# Fitting an antibody to a greasy helix with charged neighbors

How do you cover a patch of oily rings without stranding the charges beside them? That is the problem posed by our target, a DUF192 domain-containing protein from Peptoclostridium. Its site is a helical stretch where phenylalanines mingle with lysine and arginine, bordered by loops bearing more rings.

Here is the target: MKIKVAGEELILFSRARLANSFFKRFRGLMGIKGLPEGECLVITPCSSIHTFFMKFAIDAAFVDKDMRVLKIVKELRPGNTVMPVKGAYSVIEADSRFSPMKGLNVGDMLKLIDE

And here is our starting antibody Fv: VH: DVQLQESGPSLVKPSQTLSLTCSVTGDVDTIYGLSWIRKFPGNRLEYMGFVTFNGIKYYNPSLKSRISITRDTSKNQYYLDLNSVTTEDTATYYCANVFGEYWGQGTLVTVSA VL: DIVLTQSPATLSVTPGNSVSLSCRASQSVDDDLHWYQQKSHESPRLLIKYASESVSGIPSRFSGSGSGTDFTLSINSVETEDFGMYFCQQDYTESITFGGGTKLEIK

Structure prediction before any mutation:
Amino acid sequence: MKIKVAGEELILFSRARLANSFFKRFRGLMGIKGLPEGECLVITPCSSIHTFFMKFAIDAAFVDKDMRVLKIVKELRPGNTVMPVKGAYSVIEADSRFSPMKGLNVGDMLKLIDE
Amino acid sequence: DVQLQESGPSLVKPSQTLSLTCSVTGDVDTIYGLSWIRKFPGNRLEYMGFVTFNGIKYYNPSLKSRISITRDTSKNQYYLDLNSVTTEDTATYYCANVFGEYWGQGTLVTVSA
Amino acid sequence: DIVLTQSPATLSVTPGNSVSLSCRASQSVDDDLHWYQQKSHESPRLLIKYASESVSGIPSRFSGSGSGTDFTLSINSVETEDFGMYFCQQDYTESITFGGGTKLEIK
């Protein structure tokens, strides 16, 4: 899967992996050393996150069911939590070192593209 | 490297509580949660339940009224309690991390009068 | 509960030949299906995760395929150390279940 900002040509993430089962959501990114540039993990359903047992800092975008950005947390270091975000249905996580979320704003509409 | 070891009685009488301990040693920070699984005579596996590092628990519905899974983080130990056992509970009991990557050696528990 | 049906129940093979083991789920489990090996007097060992992902330390002759309801574990050029029980397991939901197993034995 890929993710772009709706109405724009540029791809925000070229490889979005889906975590939509209990153990995939529970595992998240725990224990891995990082994600490649252009890769993200989409956790759904999800409204809160933690970074315990993480090995790298992440950028996280909380989105509603329509993929509208509700909150962006940048450089979330291991050992932290983000309290439940009202209205969030999914969280998009990327490695802070390569994350394109710098240009992303609250209120932006995102679109999943099947490849 | 992580090691898991089951311990507890090998013989339990009907109607008693079966209590087992799983001790975790080595790189304990790679264990995010612990499962209990049992193997019956005849090679049938049954997933009994789990507990995660942040306290999320699941119990197999067939055992839900009889099973308790708990942990003591200060000792790196996980516990299985199975109440009101019968001869049908005779099995080899295993602990494993919730992702099935690390398993204990198993302990045979016989339920007999 | 999601029922996993493994076939055949027993598979006799001459070392050096290749085999395929089947696991069929009663409903879709997407790719949340895992394969374990258990030899006599040993604990289960994870062989394949998420239908087809390799596991560190597992010989490359083991491979998995499938998604949804139909899954296959393949063993290329069976070795004498491969004989034993093979189980599929799903964790698509927290109601985790195992298949009934396939016994791989020497012909």
């Amino acid at each position: 899967m890929k993710i772009k900002v709706a109405g724009e040509e540029l791809i925000l993430f070229s490889r979005a992996r889906l975590a939509n089962s209990f153990f995939k959501r529970f595992r998240g990114l725990m224990g891995i050393k990082g994600l490649p540039e252009g890769e993200c993990l989409v956790i759904t359903p999800c409204s809160s996150i933690h970074t315990f047992f993480m090995k790298f800092a992440i950028d996280a975008a909380f989105v509603d069911k329509d993929m509208r950005v509700l909150k962006i947390v940048k450089e979330l270091r291991p050992g932290n939590t983000v309290m439940p975000v009202k209205g969030a249905y999914s969280v998009i996580e990327a490695d802070s070192r390569f994350s394109p979320m710098k240009g992303l704003n609250v209120g932006d509409m995102l679109k999943l593209i099947d490849e | 490297d992580v090691q898991l070891q089951e311990s507890g009685p090998s013989l339990v009488k009907p109607s008693q509580t079966l209590s087992l301990t799983c001790s975790v040693t080595g790189d304990v920070d790679t264990i995010y949660g612990l499962s209990w699984i049992r193997k019956f005579p005849g090679n049938r596996l049954e997933y009994m339940g789990f507990v995660t590092f942040n306290g999320i628990k699941y119990y197999n519905p067939s055992l839900k009224s009889r099973i308790s899974i708990t942990r003591d983080t200060s000792k790196n130990q996980y516990y299985l309690d199975l109440n009101s056992v019968t001869t049908e509970d005779t099995a080899t009991y295993y602990c494993a991390n919730v992702f099935g990557e690390y398993w204990g050696q198993g302990t045979l528990v016989t339920v007999s009068a | 509960d999601i029922v996993l049906t493994q076939s055949p129940a027993t598979l006799s093979v001459t070392p050096g030949n290749s085999v395929s083991l089947s696991c069929r789920a009663s409903q879709s489990v997407d790719d949340d299906l895992h394969w374990y090996q258990q030899k006599s007097h040993e604990s289960p060992r994870l062989l394949i995760k998420y239908a087809s992902e390799s596991v560190s330390g597992i010989p490359s002759r083991f491979s998995g395929s499938g998604s949804g309801t139909d899954f296959t574990l393949s063993i290329n050029s069976v070795e004498t150390e491969d004989f034993g029980m093979y189980f599929c397991q799903q964790d698509y939901t927290e109601s985790i279940t195992f298949g009934g197993g396939t016994k791989l034995e020497i012909k």

We number sequentially along each chain and call binder residues heavy or light. Every structure and outcome is computed from modeled complexes, and none is measured. A script chooses the changes, making each mutant from the best design so far, the incumbent.

## Light Tyr92Arg

The light Tyr92Arg variant is predicted to bind more tightly than the starting design. The tyrosine grazes target Ser21 and Phe22, while the arginine grazes target Asn20 and Ser21. Such faint contacts hardly explain the gain, but this becomes our incumbent.

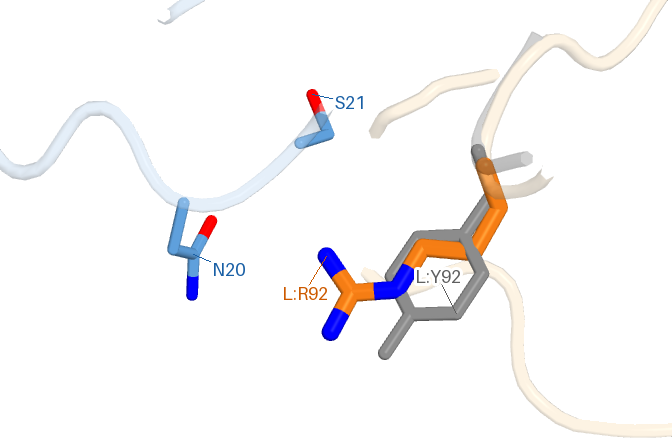
Light Tyr92Arg beside target Asn20 and Ser21, with the old side chain gray, the new one orange and target residues blue. Each close-up shows one of several predicted models, with close polar atoms joined by dashes; a bond that most other predictions lack is treated as absent in the text.

## Heavy Phe50Val/Phe99Val

Heavy Phe50Val/Phe99Val is expected to leave the binder far less able to bind. Heavy Phe50 rests on target Phe22 and Phe23, and heavy Phe99 on target Phe23, Phe26 and Arg27. With both rings gone, no reliable complex emerges, and we cannot apportion the blame.

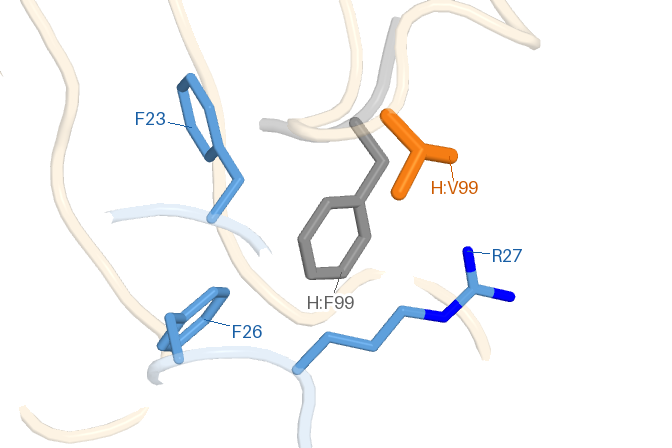
Heavy Phe99Val with target Phe23, Phe26 and Arg27.

## Heavy Phe50Gln

Under heavy Phe50Gln, predicted binding is far worse. Again the model finds no trustworthy arrangement, so losing this ring alone is enough. A polar amide is presumably a poor partner for target Phe22 and Phe23.

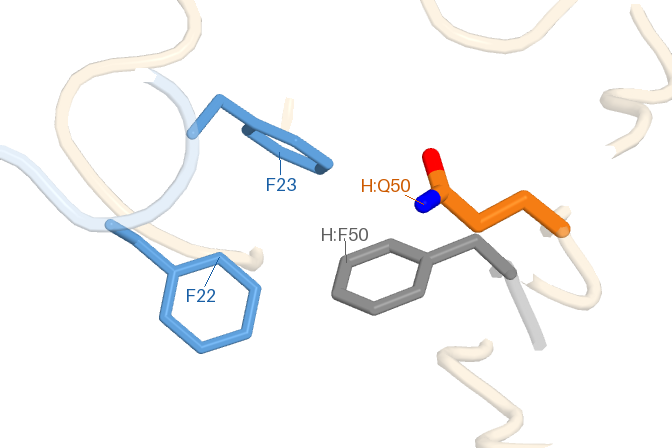
Heavy Phe50Gln with target Phe22 and Phe23.

## Heavy Phe53Trp/Ile56Lys

The heavy Phe53Trp/Ile56Lys variant is predicted to bind more tightly than the incumbent. The incumbent's phenylalanine meets target Phe26, His50 and Phe53; tryptophan also reaches target Phe52. The lysine, like the isoleucine, lies against target Phe22. The broader ring plausibly helps, though the changes come together, and both carry forward.

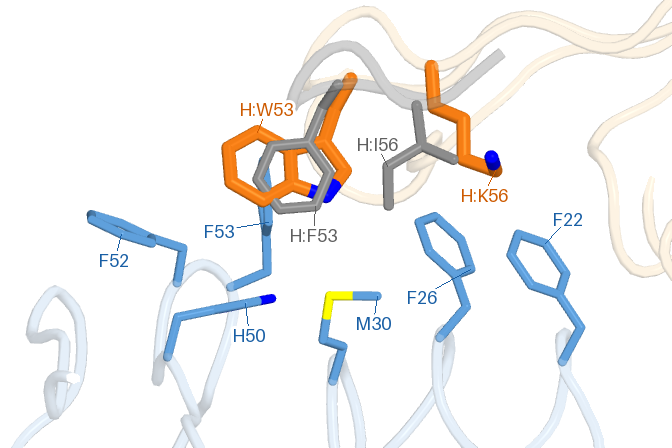
Heavy Phe53Trp/Ile56Lys among target Phe22, Phe26, Met30, His50, Phe52 and Phe53.

## Heavy Glu101Asp and light Asp31Trp

Heavy Glu101Asp with light Asp31Trp is expected to leave the binder much less able to bind. The original acids form salt bridges with target Arg27 and Lys24, respectively, and neither replacement holds a lasting contact. Aspartate may be too short, and tryptophan has no charge. A new hydrogen bond from light Arg92 to the target Asn20 backbone does not compensate.

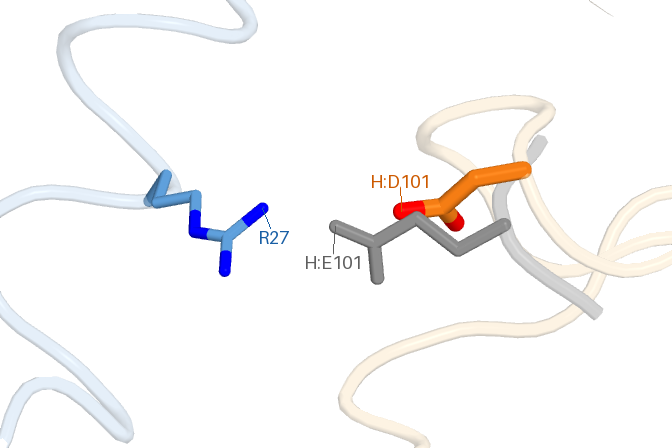
Heavy Glu101Asp with target Arg27.

## Heavy Lys56Val/Phe99Tyr

Under heavy Lys56Val/Phe99Tyr, modeled binding is worse. Valine lets go of target Phe22. Tyrosine gains hydrogen bonds to the backbone of target Phe23 and Arg27 but leaves target Phe26, and heavy Glu101 loses its salt bridge. The new bonds may not repay those losses.

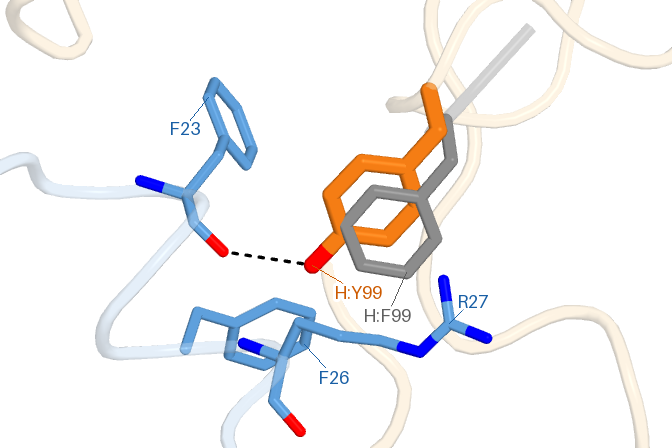
Heavy Phe99Tyr with target Phe23, Phe26 and Arg27.

## Heavy Trp53Phe/Val98Phe

The heavy Trp53Phe/Val98Phe variant is predicted to bind less tightly than the incumbent. The smaller ring at heavy 53 gives up target Phe52. Heavy 98 spreads from target Phe23 onto Phe22 and Phe26, while heavy Tyr32 loses target Phe26. The added bulk may simply displace a neighbor.

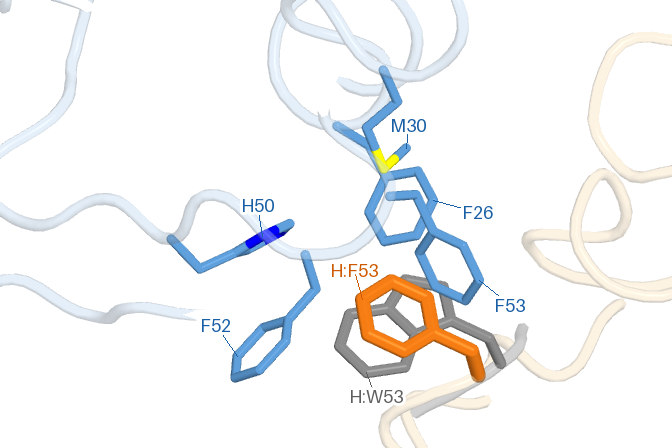
Heavy Trp53Phe among target Phe26, Met30, His50, Phe52 and Phe53.

## Light Asp30Leu/Glu94Asp

Light Asp30Leu/Glu94Asp is expected to leave the binder far less able to bind. Leucine loses the aspartate's glancing contact with target Asn20. Light Glu94 lies against target Phe22; its shorter replacement adds hydrogen bonds to target Ser21 and the backbone of target Phe22 and Phe23. But the binder shifts, taking heavy Phe99 off target Phe23 and Phe26, which probably outweighs those bonds.

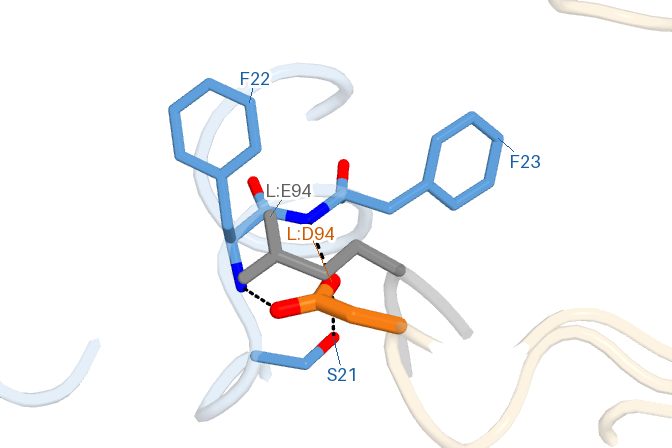
Light Glu94Asp with target Ser21, Phe22 and Phe23, the old binder overlaid on the new pose.

## Heavy Tyr32Glu and light Arg92Ile

Under heavy Tyr32Glu with light Arg92Ile, predicted binding is worse. Glutamate keeps the tyrosine's partners, target Phe26, Met30 and Phe53, but brings a charge into oily company. Isoleucine only brushes target Ser21 and Phe22, forfeiting the arginine's hydrogen bond to target Asn20. Either could be costly.

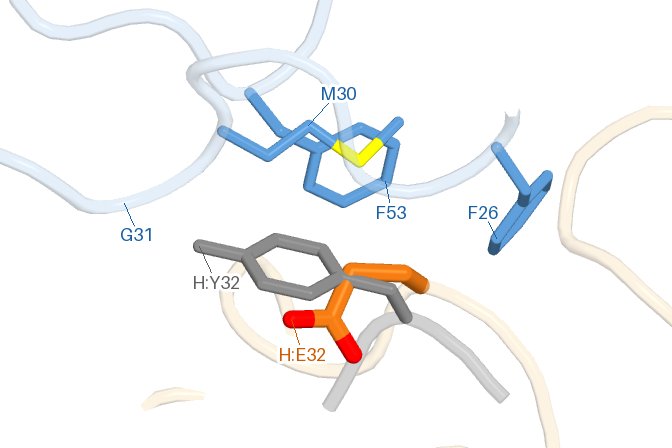
Heavy Tyr32Glu with target Phe26, Met30, Gly31 and Phe53.

## Heavy Val98Ile

The heavy Val98Ile variant is predicted to bind about as tightly as the incumbent. Isoleucine keeps target Phe23 and reaches Phe26, while light Arg92 loses its bond to target Asn20. An extra carbon seems tolerated without profit, so valine stays.

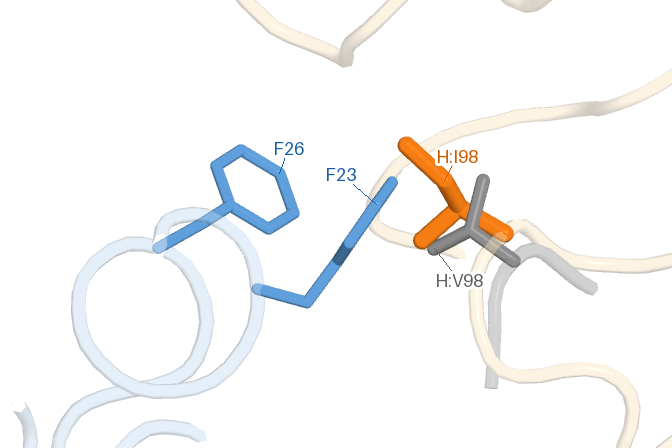
Heavy Val98Ile with target Phe23 and Phe26.

## Heavy Tyr32Arg

Heavy Tyr32Arg is expected to leave the binder less able to bind. Arginine still meets target Phe26, Met30 and Phe53, and light Glu53 even gains a salt bridge with target Arg17. Since this change comes alone, we can infer that the nonpolar patch prefers tyrosine's ring to a flexible, charged chain.

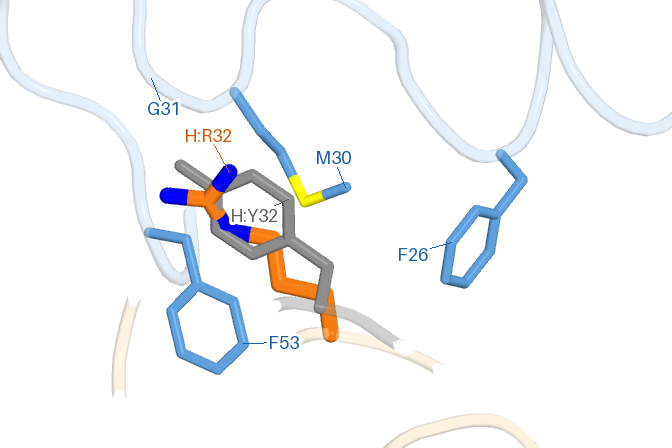
Heavy Tyr32Arg with target Phe26, Met30, Gly31 and Phe53.

## Heavy Tyr32Met/Phe99Asp

Under heavy Tyr32Met/Phe99Asp, computed binding is worse. Methionine retains the tyrosine's partners. Aspartate abandons target Phe23 and Phe26 and forms a salt bridge with target Arg27, while heavy Glu101 loses its own. We appear to spend ring contacts merely to swap acids, despite new hydrogen bonds from light Tyr50 and Arg92.

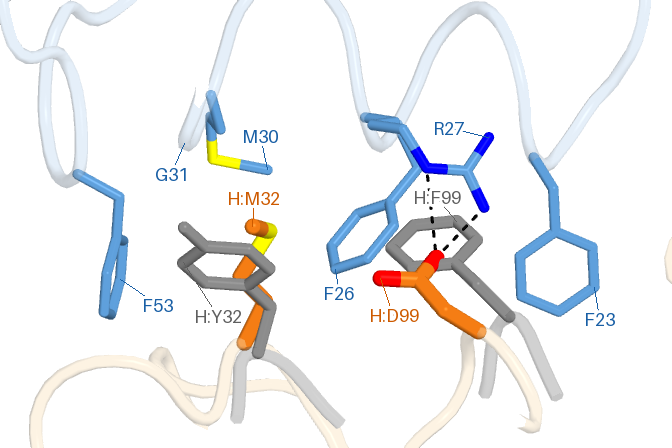
Heavy Tyr32Met/Phe99Asp among target Phe23, Phe26, Arg27, Met30, Gly31 and Phe53.

## Light Asp91Ile/Ile96Pro

The light Asp91Ile/Ile96Pro variant is predicted to bind more tightly than the incumbent. Both positions touch target Phe23 before and after, so removing a charge beside that ring may help, although proline could contribute too. Heavy Tyr58 takes over target Phe22 from heavy Lys56, and heavy Val98 reaches target Phe26. Light Arg92 trades its bond to target Asn20 for one between its backbone and that of target Phe22. Light Asp32 loses a salt bridge with target Lys24. Both changes carry forward.

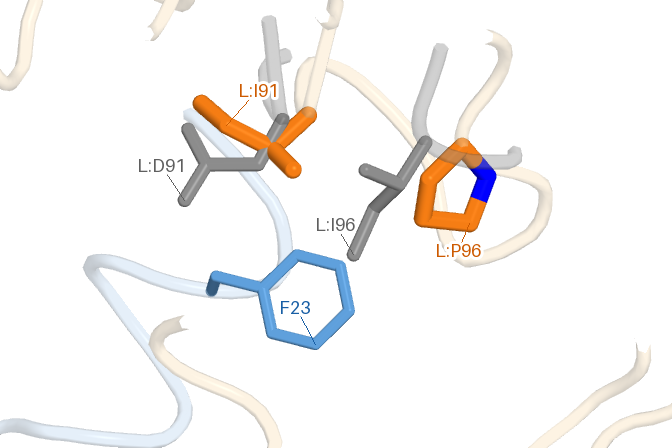
Light Asp91Ile/Ile96Pro around target Phe23.

## Heavy Tyr32Phe/Phe99Lys

Heavy Tyr32Phe/Phe99Lys is expected to leave the binder much less able to bind. Heavy 32 keeps its partners, but lysine leaves target Phe23, Phe26 and Arg27 and only skims target Met30. Heavy Trp53 loses target Phe26, and heavy Glu101 loses its salt bridge. Replacing a ring with a positive charge near target Arg27 is the likelier cause.

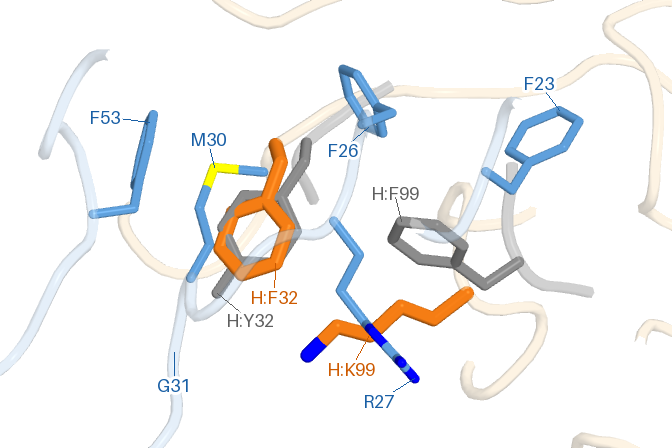
Heavy Tyr32Phe/Phe99Lys among target Phe23, Phe26, Arg27, Met30, Gly31 and Phe53.

## Heavy Phe50Tyr/Phe99Tyr

Under heavy Phe50Tyr/Phe99Tyr, predicted binding is worse. Heavy Tyr99 keeps its position's partners and again bonds to the target backbone. But heavy Tyr50 holds only target Phe23, and both it and heavy Tyr58 lose target Phe22. The hydroxyls may disturb a close fit of rings.

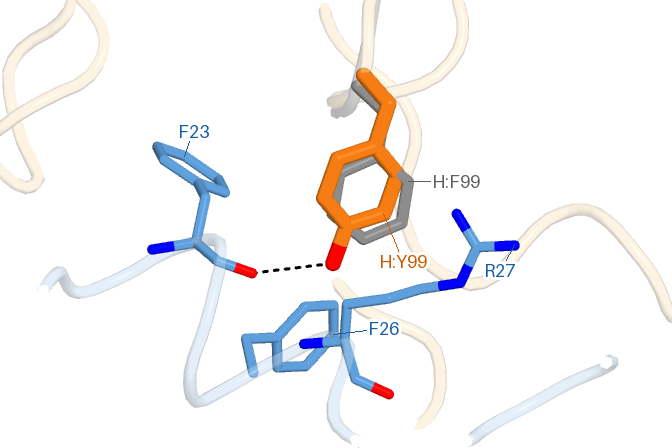
Heavy Phe99Tyr with target Phe23, Phe26 and Arg27.

## Heavy Trp53Phe and light Arg92Tyr

The variant with heavy Trp53Phe and light Arg92Tyr is predicted to bind less tightly than the incumbent. Heavy 53 again loses target Phe52, while light 92 keeps its contact with target Ser21 and backbone bond to target Phe22. The visible loss points to the smaller ring, but both changes reverse earlier ones and either may matter.

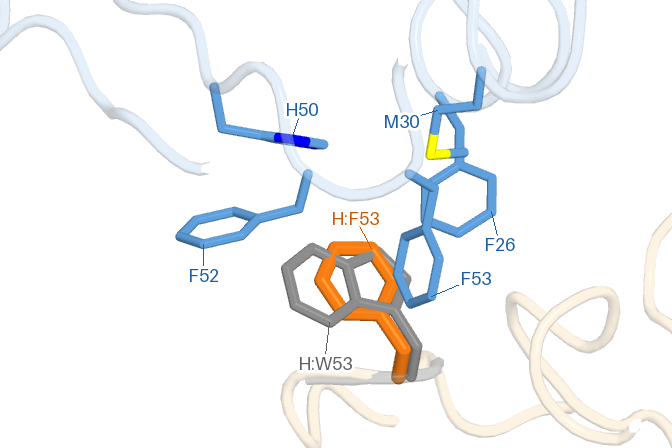
Heavy Trp53Phe among target Phe26, Met30, His50, Phe52 and Phe53.

## Light Pro96Arg

Light Pro96Arg is expected to leave the binder far less able to bind. Arginine still touches target Phe23, but light Ile91 no longer does. Heavy Tyr58 loses target Phe22, and heavy Val98 loses target Phe26. A long, charged side chain probably crowds this nonpolar pocket.

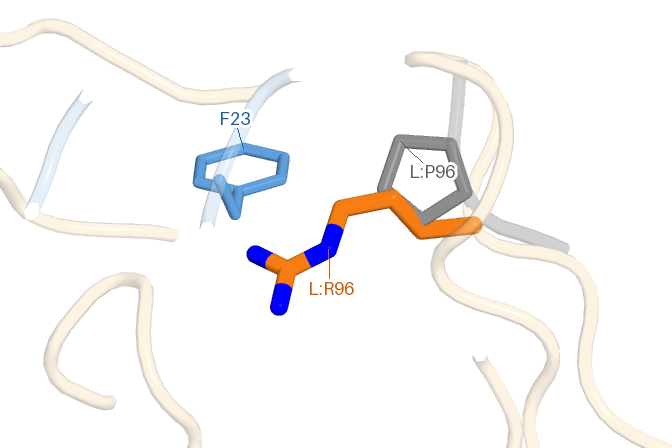
Light Pro96Arg with target Phe23.

## What the target asks for

The overall best design carries heavy Phe53Trp/Ile56Lys and light Asp91Ile/Tyr92Arg/Ile96Pro. It is predicted to bind far better than the start, with a confidently modeled interface.

Here is its sequence: VH: DVQLQESGPSLVKPSQTLSLTCSVTGDVDTIYGLSWIRKFPGNRLEYMGFVTWNGKKYYNPSLKSRISITRDTSKNQYYLDLNSVTTEDTATYYCANVFGEYWGQGTLVTVSA VL: DIVLTQSPATLSVTPGNSVSLSCRASQSVDDDLHWYQQKSHESPRLLIKYASESVSGIPSRFSGSGSGTDFTLSINSVETEDFGMYFCQQIRTESPTFGGGTKLEIK

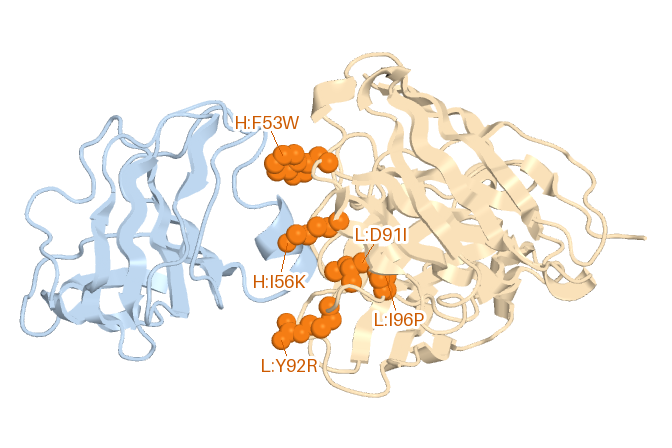
The final complex, with the target pale blue, the binder pale orange and side chains that differ from the start as orange spheres.

The predictions favor a nonpolar enclosure for target Phe22, Phe23 and Phe26: phenylalanines at heavy 50 and 99, valine or isoleucine at heavy 98, and the isoleucine and proline pair at light 91 and 96. Toward the neighboring loops, they favor tyrosine at heavy 32 against target Met30 and Phe53, and probably tryptophan at heavy 53, reaching target Phe52.

At the rim, they favor arginine at light 92 and keeping heavy Glu101 and light Asp31 opposite target Arg27 and Lys24, though those acids are only tested together. They disfavor putting charges among the rings, shrinking the central aromatic side chains, and gaining hydrogen bonds at the expense of nonpolar contact.